Mutating a minibinder against a viral peptidase M15A domain protein

The target was a peptidase M15A C-terminal domain-containing protein from a prokaryotic dsDNA virus, represented by this sequence: MENLQLTEHFKSSEFWCKCGCGEEGPNGNHIMQDLVLKLEIVRTAIGKSMRINSGIRCLKHNRSIGSSDTSSHVKCIAADIGCRQMSDRHLLMLHLPKLFDRIGIHKDFIHVDIDTDKRKGIFVYSAGSHSGNV

The starting design was a minibinder of 87 residues: SVRNLIRLARRMPNVSPKIAVGLADAMVAAAGSDPEAQAEVLRLIKQAIRRQKALARRDRKQRRAARAAVRALKRLLRQLRRQMRRN

This is the structural model for those sequences.
Amino acid sequence: MENLQLTEHFKSSEFWCKCGCGEEGPNGNHIMQDLVLKLEIVRTAIGKSMRINSGIRCLKHNRSIGSSDTSSHVKCIAADIGCRQMSDRHLLMLHLPKLFDRIGIHKDFIHVDIDTDKRKGIFVYSAGSHSGNV
Amino acid sequence: SVRNLIRLARRMPNVSPKIAVGLADAMVAAAGSDPEAQAEVLRLIKQAIRRQKALARRDRKQRRAARAAVRALKRLLRQLRRQMRRN
């Protein structure tokens, strides 16, 4: 599986499933490209690197971490951006809502997706949820 | 930098309405008071308006969003022209 330079600041390997299966998702790059374009716009606007804690999850890996089969990560249209610091979270939240209709807030990351099958909004992960580096 | 955003806009001419507006907004901000950057961003916003109008005509699913994008892009165009006059 080839590690492509998708945009100036993002390579395809940053979004690969963390289980090491090498899956990019069921339909290749079509939906992921719009996601990456939105992330690149935000990255350029904030002027700071963005760590992708989680991108694509294969179904097996997704189930192993207790996530629903309908997860936007399984559909290849979601990313979790590493975010632990109050100032980084504030900076990301000044920009992410301009590009993303769905945002999930976690103490360790911010989830974004372009999933049109799900309700728009900002949701908050429960205190016991995993770190998102999955 | 505005150069990265300009390259992105040129590389991806047929983007969704939300990306078109987000990219234009970022380009206007990044151009600042640089007249050469402002002129190129002006050209790119005019192109984006034409493309979103065409999208609204050809794609019923995206029509409402594309029309909203045209309105937002026209607002950004007016904003940019005002900034250019003050330079």

The site centered on a helical stretch of the target, where the hydrophobic L37 and I41 lay among D34, K38, E40 and T44. The binder covered it with L5 and L8 from its first helix, M12 from the following loop, and I19 and L23 from its second helix. Around this patch, binder R7, K18 and D25 formed salt bridges with target E8, D101 and K98, respectively. Every structure and binding effect described here was predicted by computation rather than measured. Each mutant was made from, and compared with, the best design so far, called the incumbent.

The first mutant changed R to W at position 7, in the first helix, where the arginine had paired with target E8. The mutation was predicted to be deleterious. No reliable model of the complex emerged, so the tryptophan's contacts were unknown. A neutral aromatic ring cannot form a salt bridge, and either the lost charge or the added bulk may have been responsible.

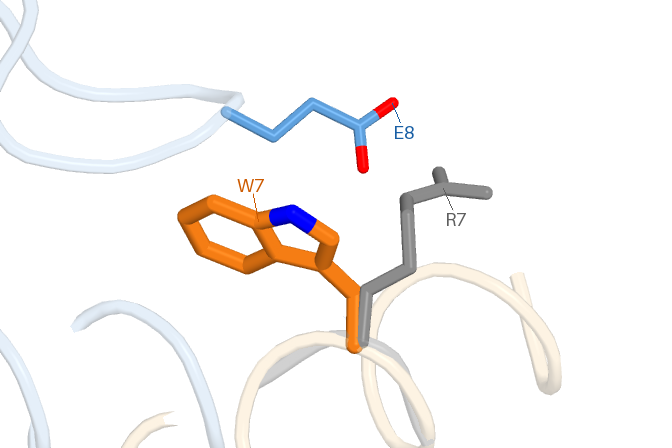
R to W at binder position 7 beside target E8, with the old side chain in gray, the new one in orange and the target in blue. The close-ups each come from a single predicted structure, whose polar contacts are dashed; the discussion ignores those that don't recur across predictions.

The next mutant combined K to Y at position 18 with L to Y at position 23, both in the second helix. The lysine had rested on target L99 and paired with D101, while the leucine had lain against I41. This combination scored far below the incumbent and could not be placed on the target with confidence. Two large rings may have been too much for this face of the helix, but their effects could not be separated here.

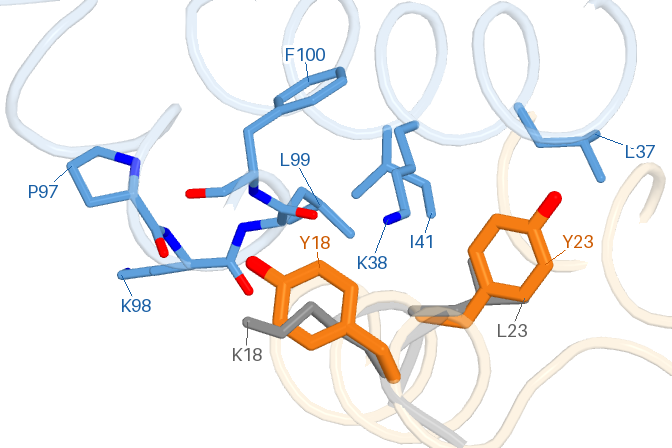
K to Y at position 18 and L to Y at position 23, laid onto the incumbent's pose, with target residues including K38, I41 and L99.

R to W at position 7 was then paired with L to V at position 8. Alongside the arginine's bridge to target E8, the leucine had contacted L37 and E40. The calculation strongly disfavored the pair and left its binding mode uncertain. Because the loss exceeded that from the tryptophan alone, valine probably added harm of its own, being shorter than leucine and less suited to a helix.

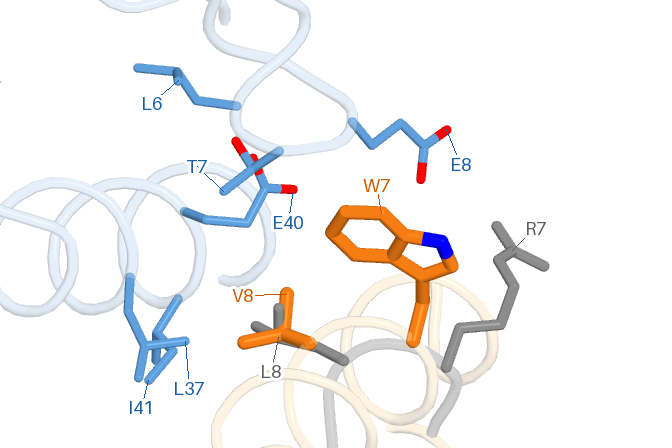
R to W at position 7 and L to V at position 8, with target residues including E8, L37 and E40.

Another mutant changed L to M at position 23, the second-helix residue that met target I41. It was expected to reduce affinity greatly, and no dependable arrangement of the two proteins was found. Methionine is also hydrophobic, but it is unbranched and more flexible, which suggested that the contact with I41 depended on the shape of leucine.

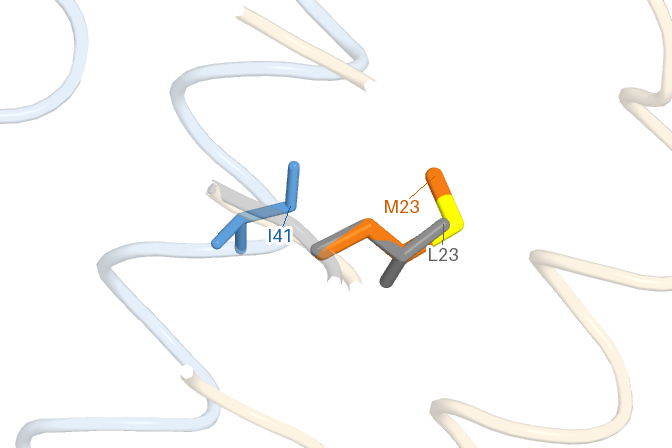
L to M at position 23, beside target I41.

The neighboring residue was changed next, G to Y at position 22. The glycine had only grazed target I41 and L99. This mutation was predicted to be severely damaging, and the complex was too uncertain to interpret. Having no side chain, glycine may have let the second helix approach the target closely, in a space too small for tyrosine.

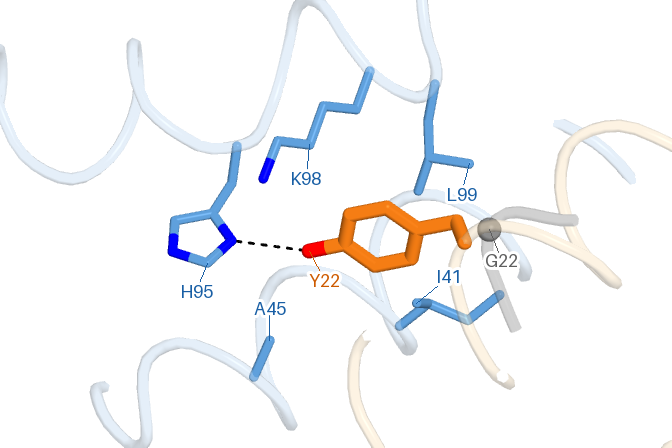
G to Y at position 22, with target residues including I41, K98 and L99.

A turn farther along the helix, D to Q at position 25 replaced the salt-bridge partner of target K98. The mutant scored far below the incumbent, with no trustworthy placement on the target. Glutamine can form hydrogen bonds but carries no charge, so the attraction between aspartate and lysine was plausibly important.

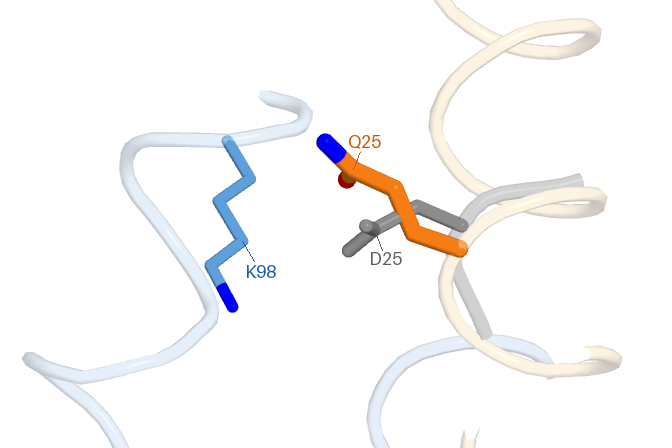
D to Q at position 25, beside target K98.

In the first helix, L to M at position 5 was combined with L to V at position 8. L5 had leaned on target T44, and L8 on L37 and E40. The pair was predicted to be highly deleterious, and its contacts could not be assigned. Both replacements were nonpolar, so hydrophobic character alone seemed insufficient on this face, although neither mutation could be singled out.

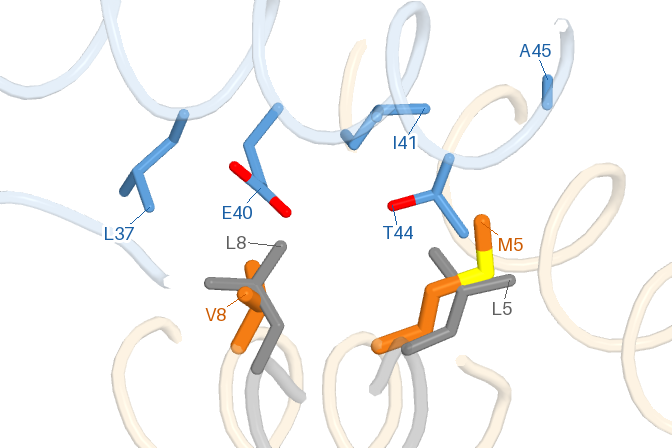
L to M at position 5 and L to V at position 8, with target residues including L37, E40 and T44.

The following mutant joined L to K at position 5 with A to G at position 26. The leucine had covered target T44, and the alanine, in the second helix, had lightly brushed I41. The calculation heavily disfavored this mutant and gave no convincing complex. A charge at a packing position could have been costly, as could a helix-loosening glycine. The starting design remained the incumbent.

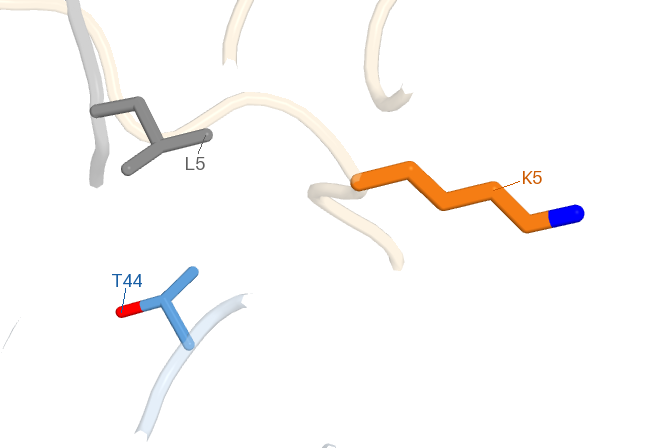
L to K at position 5, laid onto the incumbent's pose, beside target T44.

Next came I to V at position 19, early in the second helix, where isoleucine had touched target D34, L37 and K38. The mutation was predicted to be beneficial, and the mutant became the incumbent. Valine, smaller by one carbon, kept L37 and K38 but no longer pressed against D34, which now accepted a hydrogen bond from binder S16. Binder N4 meanwhile lost its hydrogen bonds to target E40 and T44. The smaller side chain may have allowed the loop serine to settle against the aspartate.

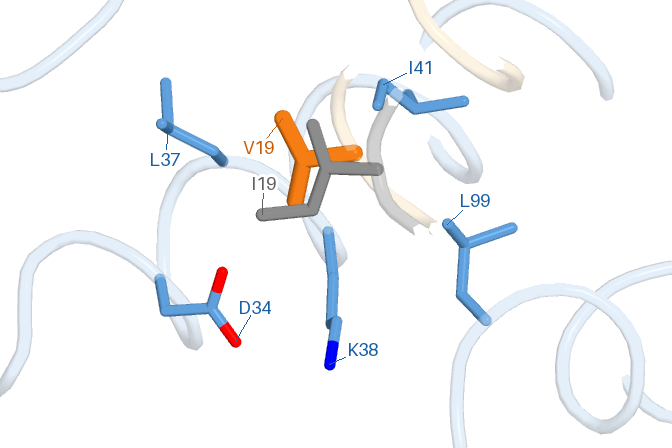
I to V at position 19, with target residues including D34, L37 and K38.

On this background, V to I at position 28 was made together with A to S at position 31. Both lay late in the second helix, and neither had maintained contact with the target. The mutant scored above the incumbent, and both mutations were carried forward. The new residues also made no lasting contact, so the interface did not explain the gain, and neither could be credited alone.

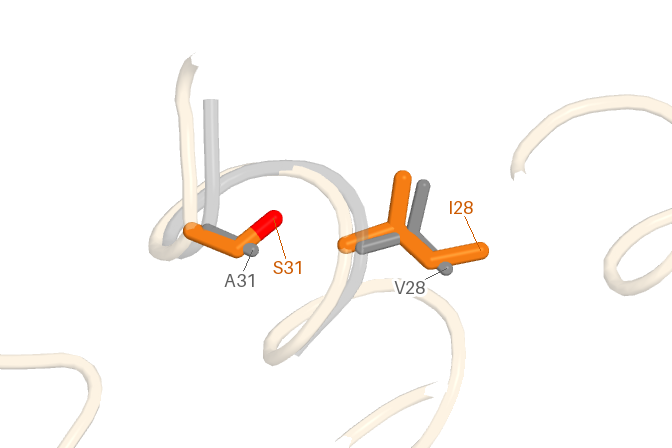
V to I at position 28 and A to S at position 31, with no target residue near enough to be drawn.

In the binder's loop, S to A at position 16 removed the hydroxyl that had bonded to target D34. A large reduction in affinity was expected from this change. Alanine made only glancing contact with D34. Binder N4 regained its hydrogen bonds to target E40 and T44, and binder L23 gained contact with I41, but these did not compensate. The serine's hydrogen bond therefore appeared to be worth more than the contacts that replaced it.

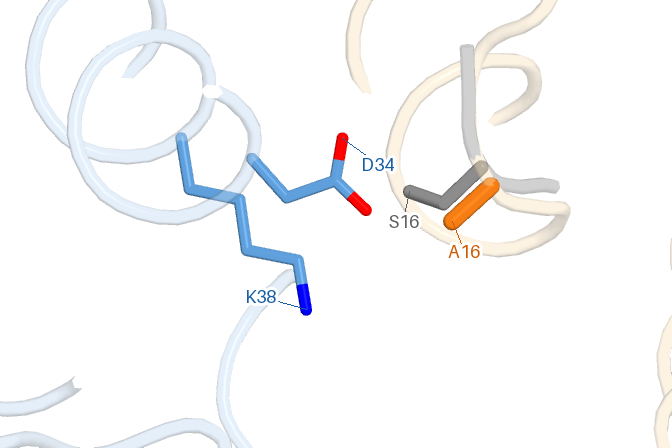
S to A at position 16, with target D34 and K38.

K to Y at position 18 was then made by itself, replacing the lysine that lay across target L99 and reached D101. It was strongly disfavored by the calculation, which could not position the binder reliably. Tyrosine here was thus harmful even with L23 intact. The mutation removed a charge and introduced a rigid ring, and that ring may have fitted poorly where a slender, flexible chain had been.

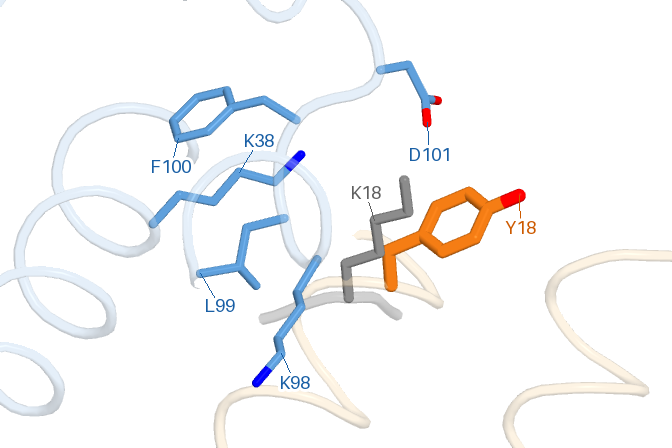
K to Y at position 18, with target residues including K38, L99 and D101.

The mutation V to I at position 19 restored the original residue where valine had been touching target L37 and K38. This mutant scored far below the incumbent. Isoleucine again reached D34, and the hydrogen bond from binder S16 to that aspartate disappeared, although binder N4 and L8 gained contacts with target E40, and L23 with I41. Seen now in both directions, the exchange suggested that the larger side chain competed with the serine for access to D34.

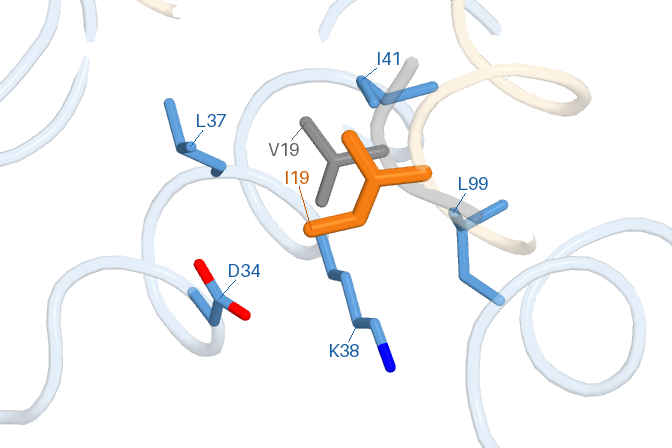
V to I at position 19, with target residues including D34, L37 and K38.

Back in the first helix, L to F at position 8 altered a residue that sat against target L37. The change was predicted to be very damaging, and no clear binding geometry resulted. The phenyl ring was probably too broad for the space. Together with the earlier mutants containing the smaller valine, this pointed to a close fit around leucine.

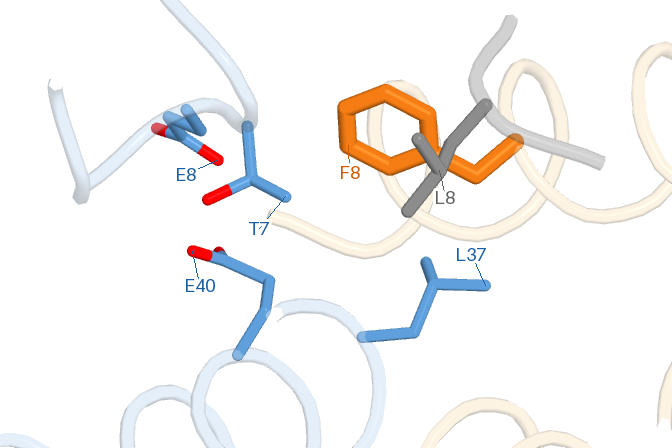
L to F at position 8, with target T7, E8, L37 and E40.

Another mutant changed S to N at position 16, exchanging the hydrogen-bond partner of target D34 for a different polar residue. It was predicted to be strongly deleterious, and its contacts remained unresolved. Asparagine can donate a hydrogen bond, but from a longer and bulkier side chain. Since alanine had also fared badly, the position seemed to require both small size and a donor.

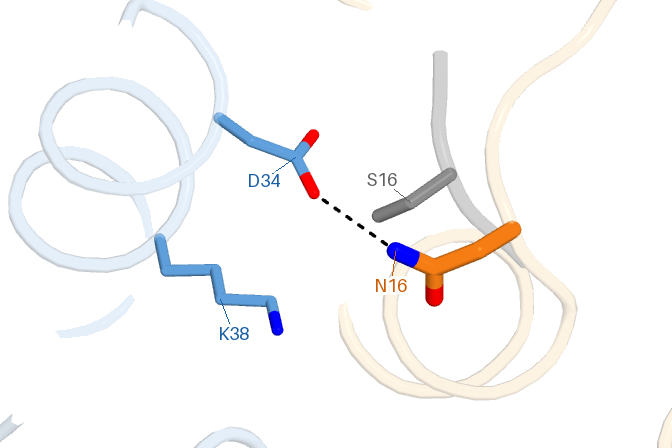
S to N at position 16, with target D34 and K38.

In the same loop, M to Y at position 12 replaced a methionine that, in the incumbent, rested against target Q33. The mutation was expected to enhance affinity and was carried forward. Tyrosine lay against both Q33 and L37 and formed a hydrogen bond to the backbone of target L6. Nearby, binder L8 gained contact with target T7, and binder R11 bonded to the backbone of Q5. A ring tipped with a hydroxyl probably suited this spot because it could cover the target helix while reaching the polar backbone of the adjacent loop.

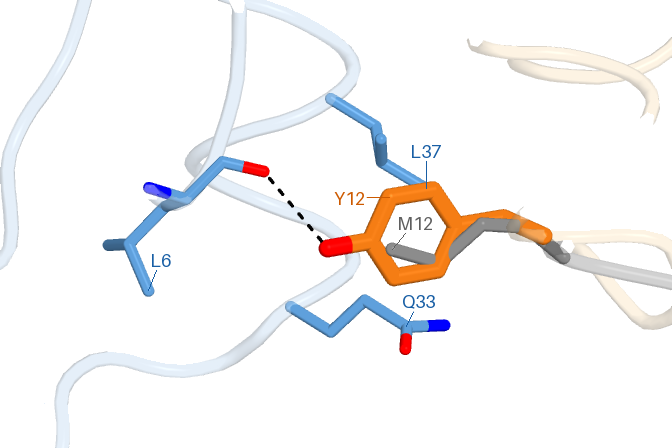
M to Y at position 12, with target L6, Q33 and L37.

The mutation K to Q at position 18 again replaced the lysine that contacted target L99 and paired with D101. It was predicted to be neutral, and the incumbent was retained. Glutamine gave up both interactions and instead lay against target K38, forming a hydrogen bond to it. The salt bridge was apparently dispensable when a flexible polar residue found another partner, which supported shape as the problem with tyrosine.

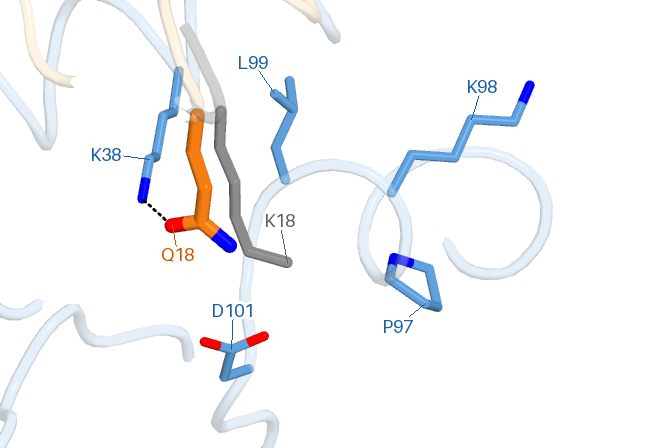
K to Q at position 18, with target residues including K38, L99 and D101.

The best design overall carried I to V at position 19, V to I at position 28, A to S at position 31 and M to Y at position 12. It scored far above the starting design, and its interface was predicted with confidence. Its sequence was: SVRNLIRLARRYPNVSPKVAVGLADAMIAASGSDPEAQAEVLRLIKQAIRRQKALARRDRKQRRAARAAVRALKRLLRQLRRQMRRN

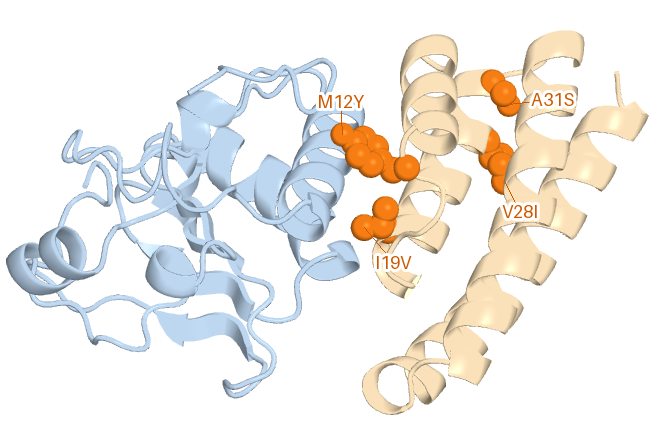
The whole final complex, with the target in pale blue, the binder in pale orange and the side chains that differ from the start as orange spheres.

Against this target, the predictions favored a closely fitted nonpolar core, with binder L8 against target T7, L37 and E40, V19 against L37 and K38, and L23 against I41. Binder L5 stayed against T44, although it was only ever changed alongside another residue. In the loop, they favored a small hydrogen-bond donor, serine, at position 16 for target D34, and tyrosine at position 12 to span Q33, L37 and the backbone of L6. At the edges, they preferred aspartate at position 25 and arginine at position 7 to the alternatives tried, though neither starting salt bridge appeared among the final contacts. Position 18 accepted a flexible polar chain, either lysine or glutamine, and I28 and S31 helped as a pair for no evident reason.

The predictions argued against aromatic rings at positions 7, 8, 18 and 22, and against several exchanges that looked conservative: methionine at 23, isoleucine at 19, and alanine or asparagine at 16. The favored binder kept compact side chains over the center of the site and placed its large ring in the loop, within reach of the target's backbone.